Client: The target is an MIT domain-containing protein from Myroides, and the binder is a 67-residue minibinder.

Target sequence: MSIECIMHIEKSCQLKQELANEQLQKGNNDLAINYYIEAISRLEVLCASYKAYLKTGPKLYLQYIDISIKLVTLYRKEQETDKYKKLVSKLNSYIDNVKELINKDHEMSITLANFKLKLNNI

Starting binder: MSEIEKKIIILALDGAEIFFDTMDPDAAAEIKELVQKLKDEDISDEEFEKNRKKAVEILMSEIKKNQ

Predicted starting complex, target first:
Amino acid sequence: MSIECIMHIEKSCQLKQELANEQLQKGNNDLAINYYIEAISRLEVLCASYKAYLKTGPKLYLQYIDISIKLVTLYRKEQETDKYKKLVSKLNSYIDNVKELINKDHEMSITLANFKLKLNNI
Amino acid sequence: MSEIEKKIIILALDGAEIFFDTMDPDAAAEIKELVQKLKDEDISDEEFEKNRKKAVEILMSEIKKNQ
């Protein structure tokens, strides 16, 4: 996957997040969920790409967690109980592994701890 | 690639089941099968990379469907 392709996916991810946030503000939760899924799908491609990791660094994983937590909140509000439970379980494991990866970066460690607290209060 | 980086990649790809199982169940099943191969503790780095690339190609195909 080329650097040019990575940049296009990153821009598309940002656009999908903006669209999701707009629909959330309008109260259109089903549309917001769909746009967040589209943003997350782009982040999944990037997170699984070695060149994307080399370009962006571990901040990529923090973006994935941030958007996924927004989706957890929406799944709970929409009573999507099975999807909520699966995503919470996955995110707890994901956060623990990212914590192990970045254990020497104080600022990212604080951000991850805050994400874990936020996730546990949903 | 470190073992922790491999775990993070596996967890990212494992999420496809949550998102695609109703909209594209064939793609979700294909990614799930590839993820099981990535989880094999005896997998070589070459086989890990081969299967990771296949999974990314499927995800790329899925994201092209919505722009």

How does this design sit on the target?

Consultant: All structures and outcomes here are computed predictions about the interface, not measurements. The binder uses two helices. On helix 1, I4, K7, I8 and L11 cover the patch around target Y94, N97 and L101, while binder I9 and L13 meet target A48. Further along, I18 lies against target K86 and L87, and F19 against target I37, I40, E44 and L71. On helix 3, L59, M60 and I63 follow the surface around target S41, R42 and V45, and N66 hydrogen-bonds to target R42.

Client: Each trial is compared with the best design so far, the template. What does I4→L do?

Consultant: It ranks better, so L4 enters the template. Isoleucine touches target E100 and L101, whereas leucine rests on L101 alone, and binder D14 gains a backbone hydrogen bond to target K90. Moving the side chain's branch point may let helix 1 settle more comfortably.

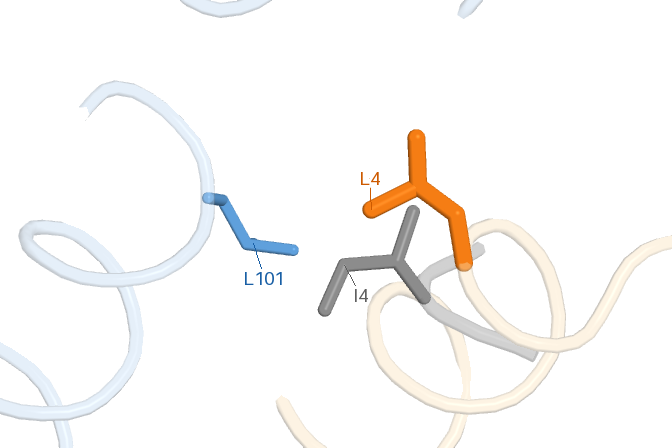
I4→L near target L101, with the old binder laid onto the new pose, the old side chain gray, the new one orange and the target blue. These views use one predicted model apiece and draw its polar contacts as dashes; only those that persist from model to model count as bonds in the text.

Client: What about E62→H, on helix 3?

Consultant: It comes out far behind in the prediction. Neither side chain has a lasting contact with the target. Binder L13 loses its packing against target A48, but the contacts do not explain so large a drop.

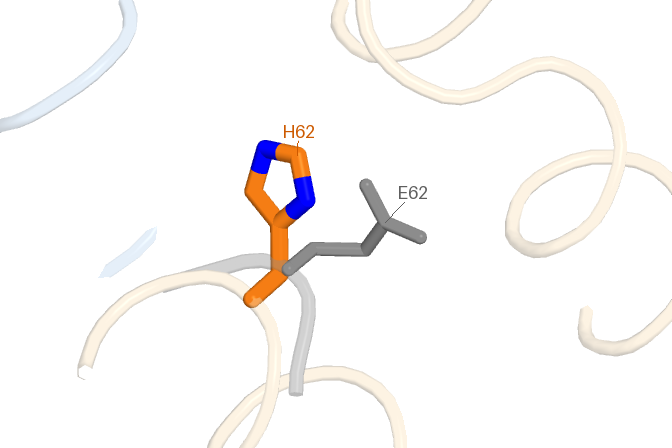
E62→H, with no target residue near enough to draw.

Client: And L11→P together with I63→V?

Consultant: Predicted binding is greatly reduced. L11 touches target Y61, Y94 and N97, while proline keeps only Y94. Valine at 63 retains target S41 and R42 but loses V45. Proline may also distort helix 1, though this trial cannot divide the loss between the substitutions.

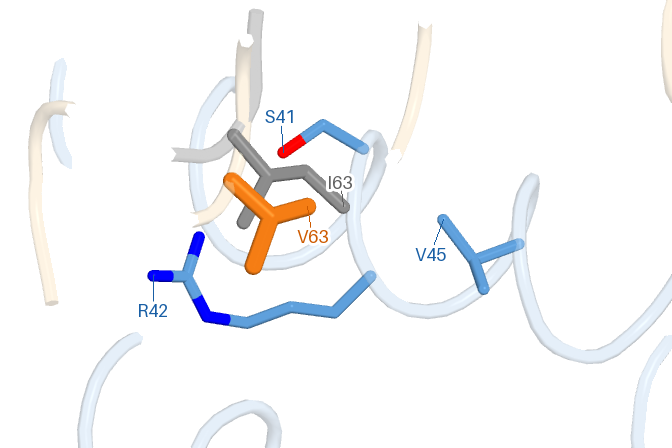
I63→V beside target S41, R42 and V45.

Client: How does L11→F fare?

Consultant: It ranks far worse. Phenylalanine keeps target Y94 and N97 but gives up leucine's contact with Y61, and binder I9 comes away from target A48. The site appears to care about shape as well as hydrophobicity.

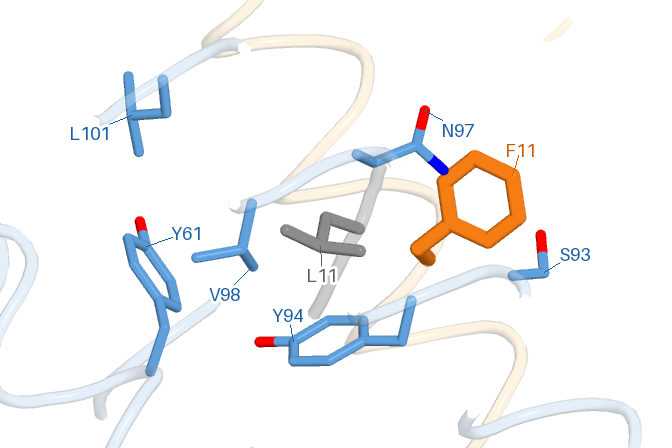
L11→F among target Y61, Y94, N97 and their neighbors.

Client: What happens with E5→V and A16→Y?

Consultant: The pair is predicted to weaken binding. Position 5 packs against target Y50 either way. A16 rests on target E44, whereas tyrosine finds no stable partner. The ring may be too large for that spot on helix 1, but its effect is not isolated.

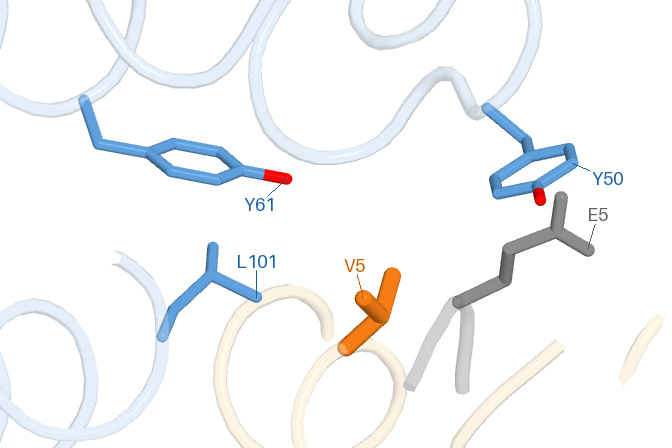
E5→V with target Y50, Y61 and L101.

Client: And E5→A alone?

Consultant: That ranks worse. Alanine still touches target Y50, but binder I8 loses target L101. A side chain this short may support the start of helix 1 less well than glutamate does.

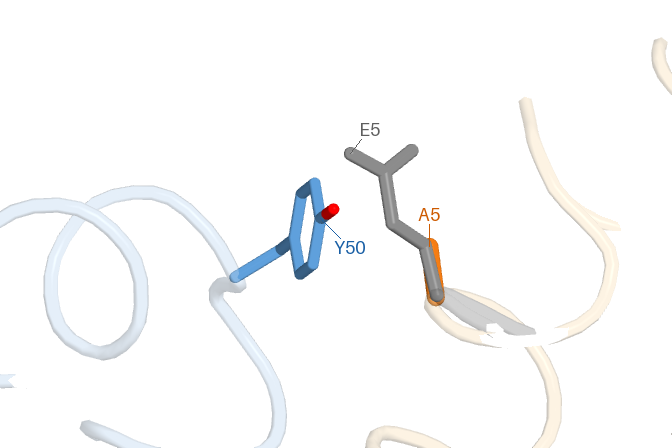
E5→A next to target Y50.

Client: Back on helix 3, what does I63→N do?

Consultant: It is predicted to diminish binding sharply. Isoleucine spans target S41, R42 and V45, while asparagine holds only R42, through packing and a backbone hydrogen bond. A polar amide is probably a poor replacement for the hydrocarbon covering V45.

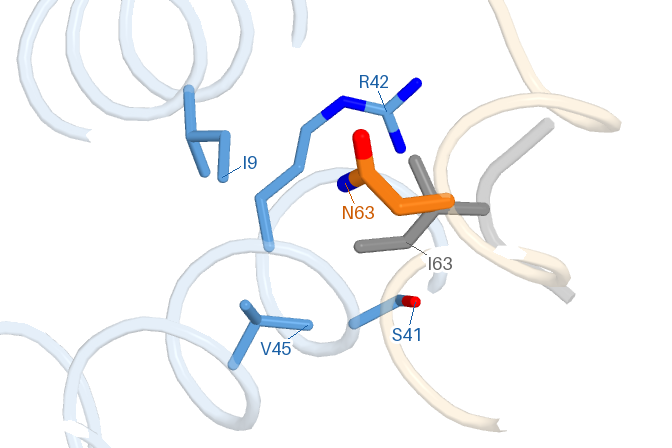
I63→N with target I9, S41, R42 and V45.

Client: What about L13→D?

Consultant: It comes out far behind. Leucine lies against target A48, and with aspartate the binder cannot be placed reliably, so there are no new contacts to read. Burying a charge in a nonpolar spot could disturb the interface or the binder's own fold.

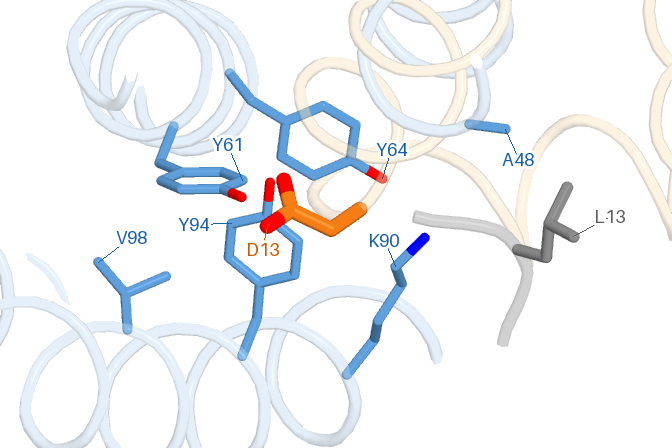
L13→D laid onto the template's pose, with target A48, Y61, Y64 and Y94 among the residues drawn.

Client: And G15→E, in the same helix?

Consultant: This also ranks far worse. Glycine just grazes target K90, and the glutamate variant has no trustworthy bound arrangement. My inference is that helix 1 passes too close to the target here to admit a long, charged side chain.

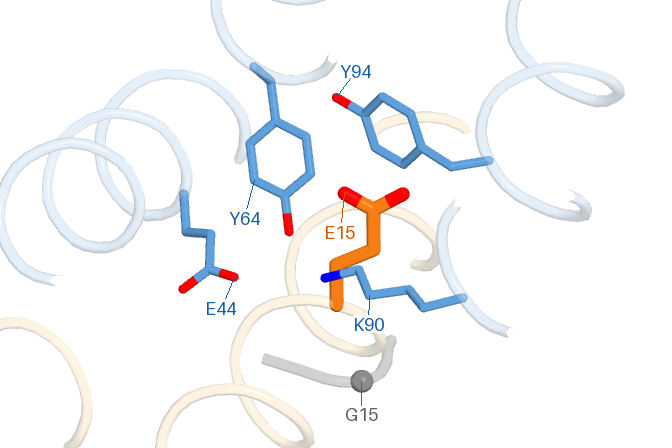
G15→E laid onto the template's pose, near target E44, Y64, K90 and Y94.

Client: How do F19→E and I63→L do together?

Consultant: Predicted binding is reduced. F19 nestles among target I37, I40, E44, L71 and L87. Glutamate gives up that packing and puts a negative charge beside target E44. Leucine at 63 keeps isoleucine's partners, so position 19 is the likelier cause, though neither substitution is tested alone.

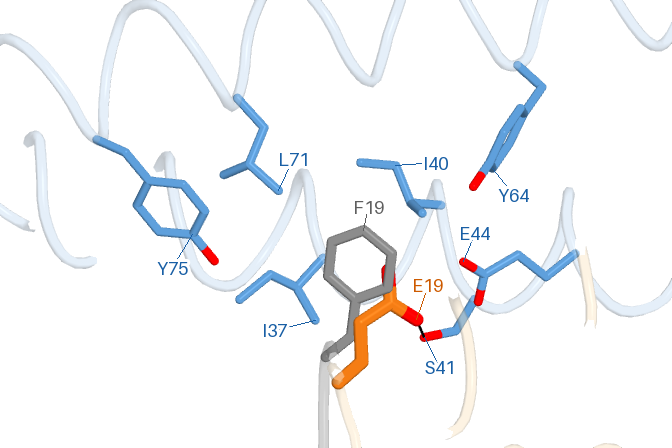
F19→E among target I37, I40, E44, L71 and nearby residues.

Client: What about E5→V with I9→A?

Consultant: Predicted binding is essentially unchanged, and the template stays. Valine keeps target Y50, alanine at 9 loses target A48, and binder L11 picks up target V98. The contact from binder I9 seems dispensable, unless opposing effects cancel.

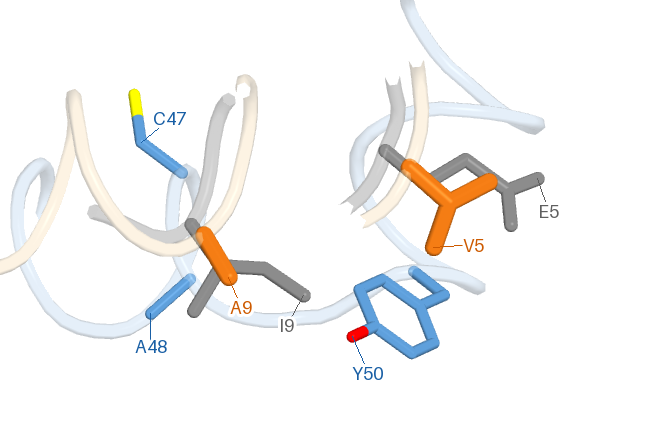
E5→V and I9→A near target C47, A48 and Y50.

Client: And D21→E with L59→I?

Consultant: They are predicted to weaken binding greatly. The salt bridge from position 21 moves from target K86 to K90, while position 59 stays on target E44 and V45. Binder T22 and M23 gain contacts, but binder I9 loses target A48 and D14 its hydrogen bond to target K90. Even conservative substitutions can rearrange an interface, and either could be responsible.

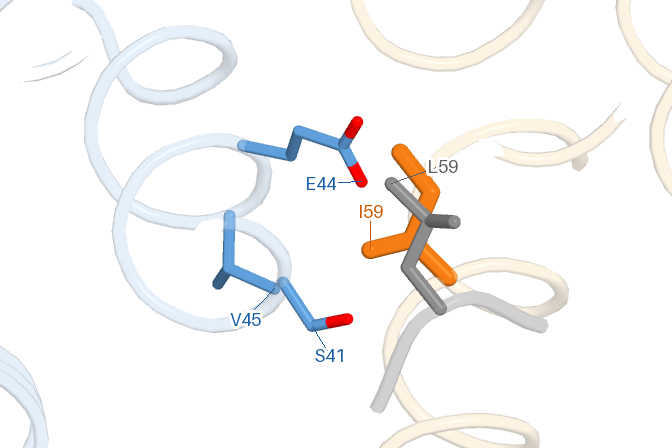
L59→I beside target S41, E44 and V45.

Client: What comes of A12→G with N66→Q?

Consultant: The pair comes out ahead, and both join L4 in the template. A12 packs against target C47 and A48, which glycine only brushes. Glutamine at 66 keeps target E38 and a hydrogen bond to R42, adds one to S41, and drops asparagine's backbone hydrogen bonds to target K16 and R42.

The binder also shifts. L4 reaches target Y50, L11 adds target V98, and G15 forms a backbone hydrogen bond to target Y64. Meanwhile binder I9 and R52 leave target A48, and D14 loses its bond to target K90. Removing a methyl group may let helix 1 reseat while glutamine reaches further, but neither substitution can take the credit alone.

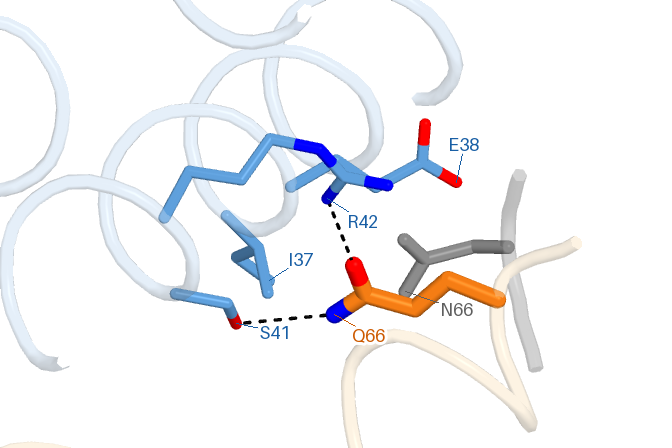
N66→Q with target I37, E38, S41 and R42.

Client: On that template, what does I8→V do?

Consultant: It ranks about level and is not carried forward. In the shifted pose, I8 lies against target Y50 and Y53. Valine keeps both, and binder L11 gains target L101, so a slightly smaller branched side chain seems sufficient.

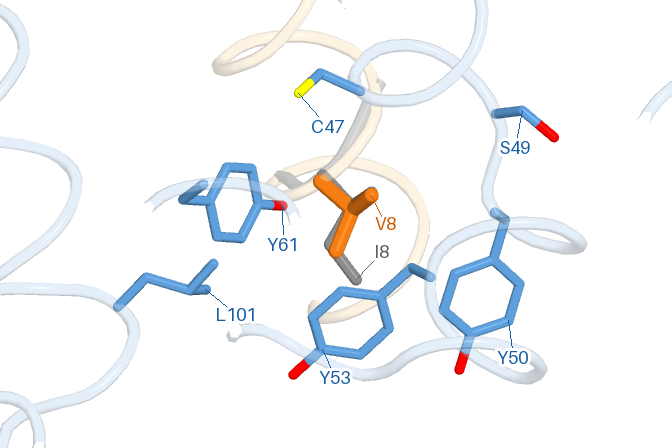
I8→V near target Y50, Y53 and surrounding residues.

Client: And I8→Y?

Consultant: That falls far behind in the prediction. Tyrosine keeps target Y53, leaves Y50, and reaches P58, Y61 and L101, with a backbone hydrogen bond to Y61. The pose moves, separating binder L4 from target Y50, G15 from target Y64, and I18 from target Y94. The bulky ring apparently gains local contacts at the expense of the rest of helix 1.

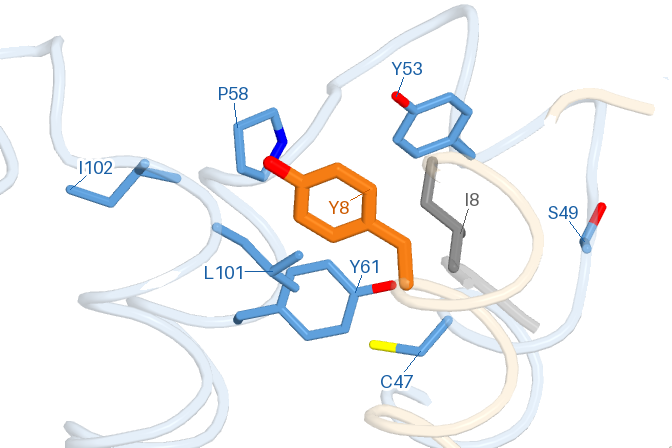
I8→Y among target Y53, P58, Y61, L101 and their neighbors.

Client: How about M60→I?

Consultant: Predicted binding stays about the same, and the template keeps methionine. M60 packs against target V45, which isoleucine hardly reaches, suggesting that this particular contact contributes little.

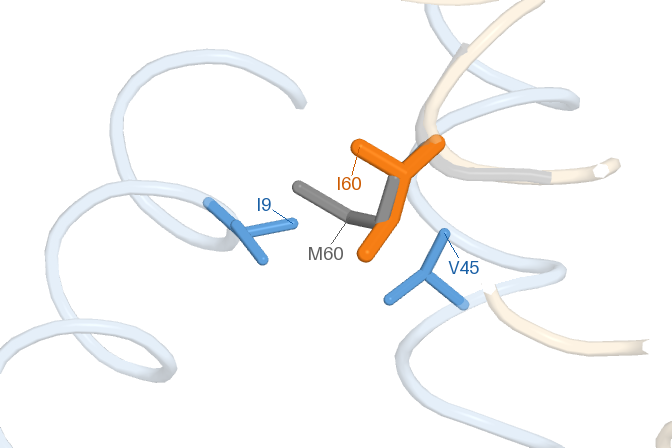
M60→I with target I9 and V45.

Client: And T22→E with Q67→N?

Consultant: Together they rank worse. Threonine rests on target L87, whereas glutamate only skims target K83 and K86. Position 67, at the binder's tip, makes glancing contact either way. Binder L4 also loses target Y50, and I18 loses target Y94. Nearby lysines may not repay the lost packing, though the two effects cannot be separated.

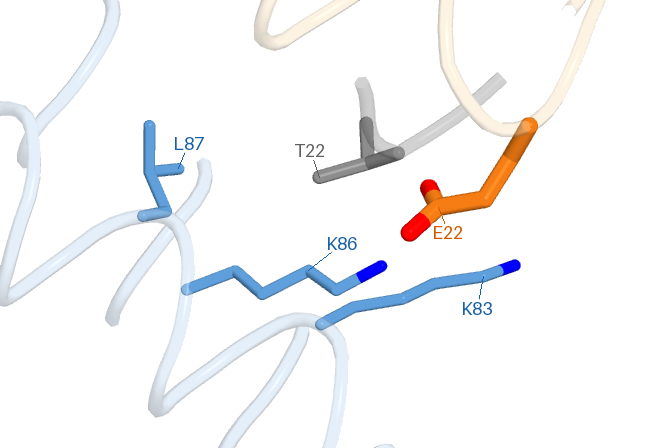
T22→E near target K83, K86 and L87.

Client: Which design is best overall?

Consultant: The one carrying I4→L, A12→G and N66→Q. It ranks far better than the start, and its interface is predicted with confidence.

Final binder: MSELEKKIIILGLDGAEIFFDTMDPDAAAEIKELVQKLKDEDISDEEFEKNRKKAVEILMSEIKKQQ

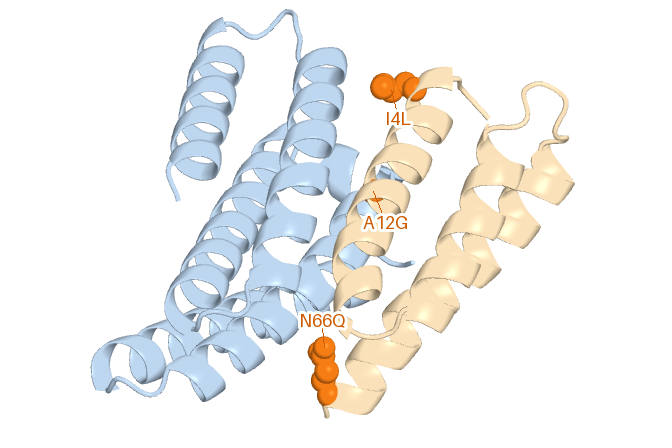
The final complex, with the target pale blue, the binder pale orange and the side chains that differ from the start as orange spheres.

Client: So what does this target want from a binder?

Consultant: The predictions favor a closely fitted helix 1 with medium-sized aliphatic side chains against the target's tyrosines: leucine at 4 on Y50, isoleucine or valine at 8 on Y50 and Y53, and leucine at 11 on Y61 and Y94. They favor glycine at 15, leucine at 13 against target A48, and phenylalanine at 19 in the hydrophobic patch around target I40, L71 and L87. In the final model, binder E17 and D21 pair with target K90, and D21 also with target K86.

On helix 3, they favor hydrophobic L59 and I63 over target V45. Glutamine at 66, hydrogen-bonding to target S41 and R42, is favored together with glycine at 12. Binder positions 9 and 60 look more forgiving.

The predictions argue against aromatic rings at 8 and 11, acids at 13 and 15, alanine at 5, asparagine at 63 and, for unclear reasons, histidine at 62. From paired trials only, they also caution against proline at 11, tyrosine at 16, glutamate at 19 or 22, and combining D21→E with L59→I.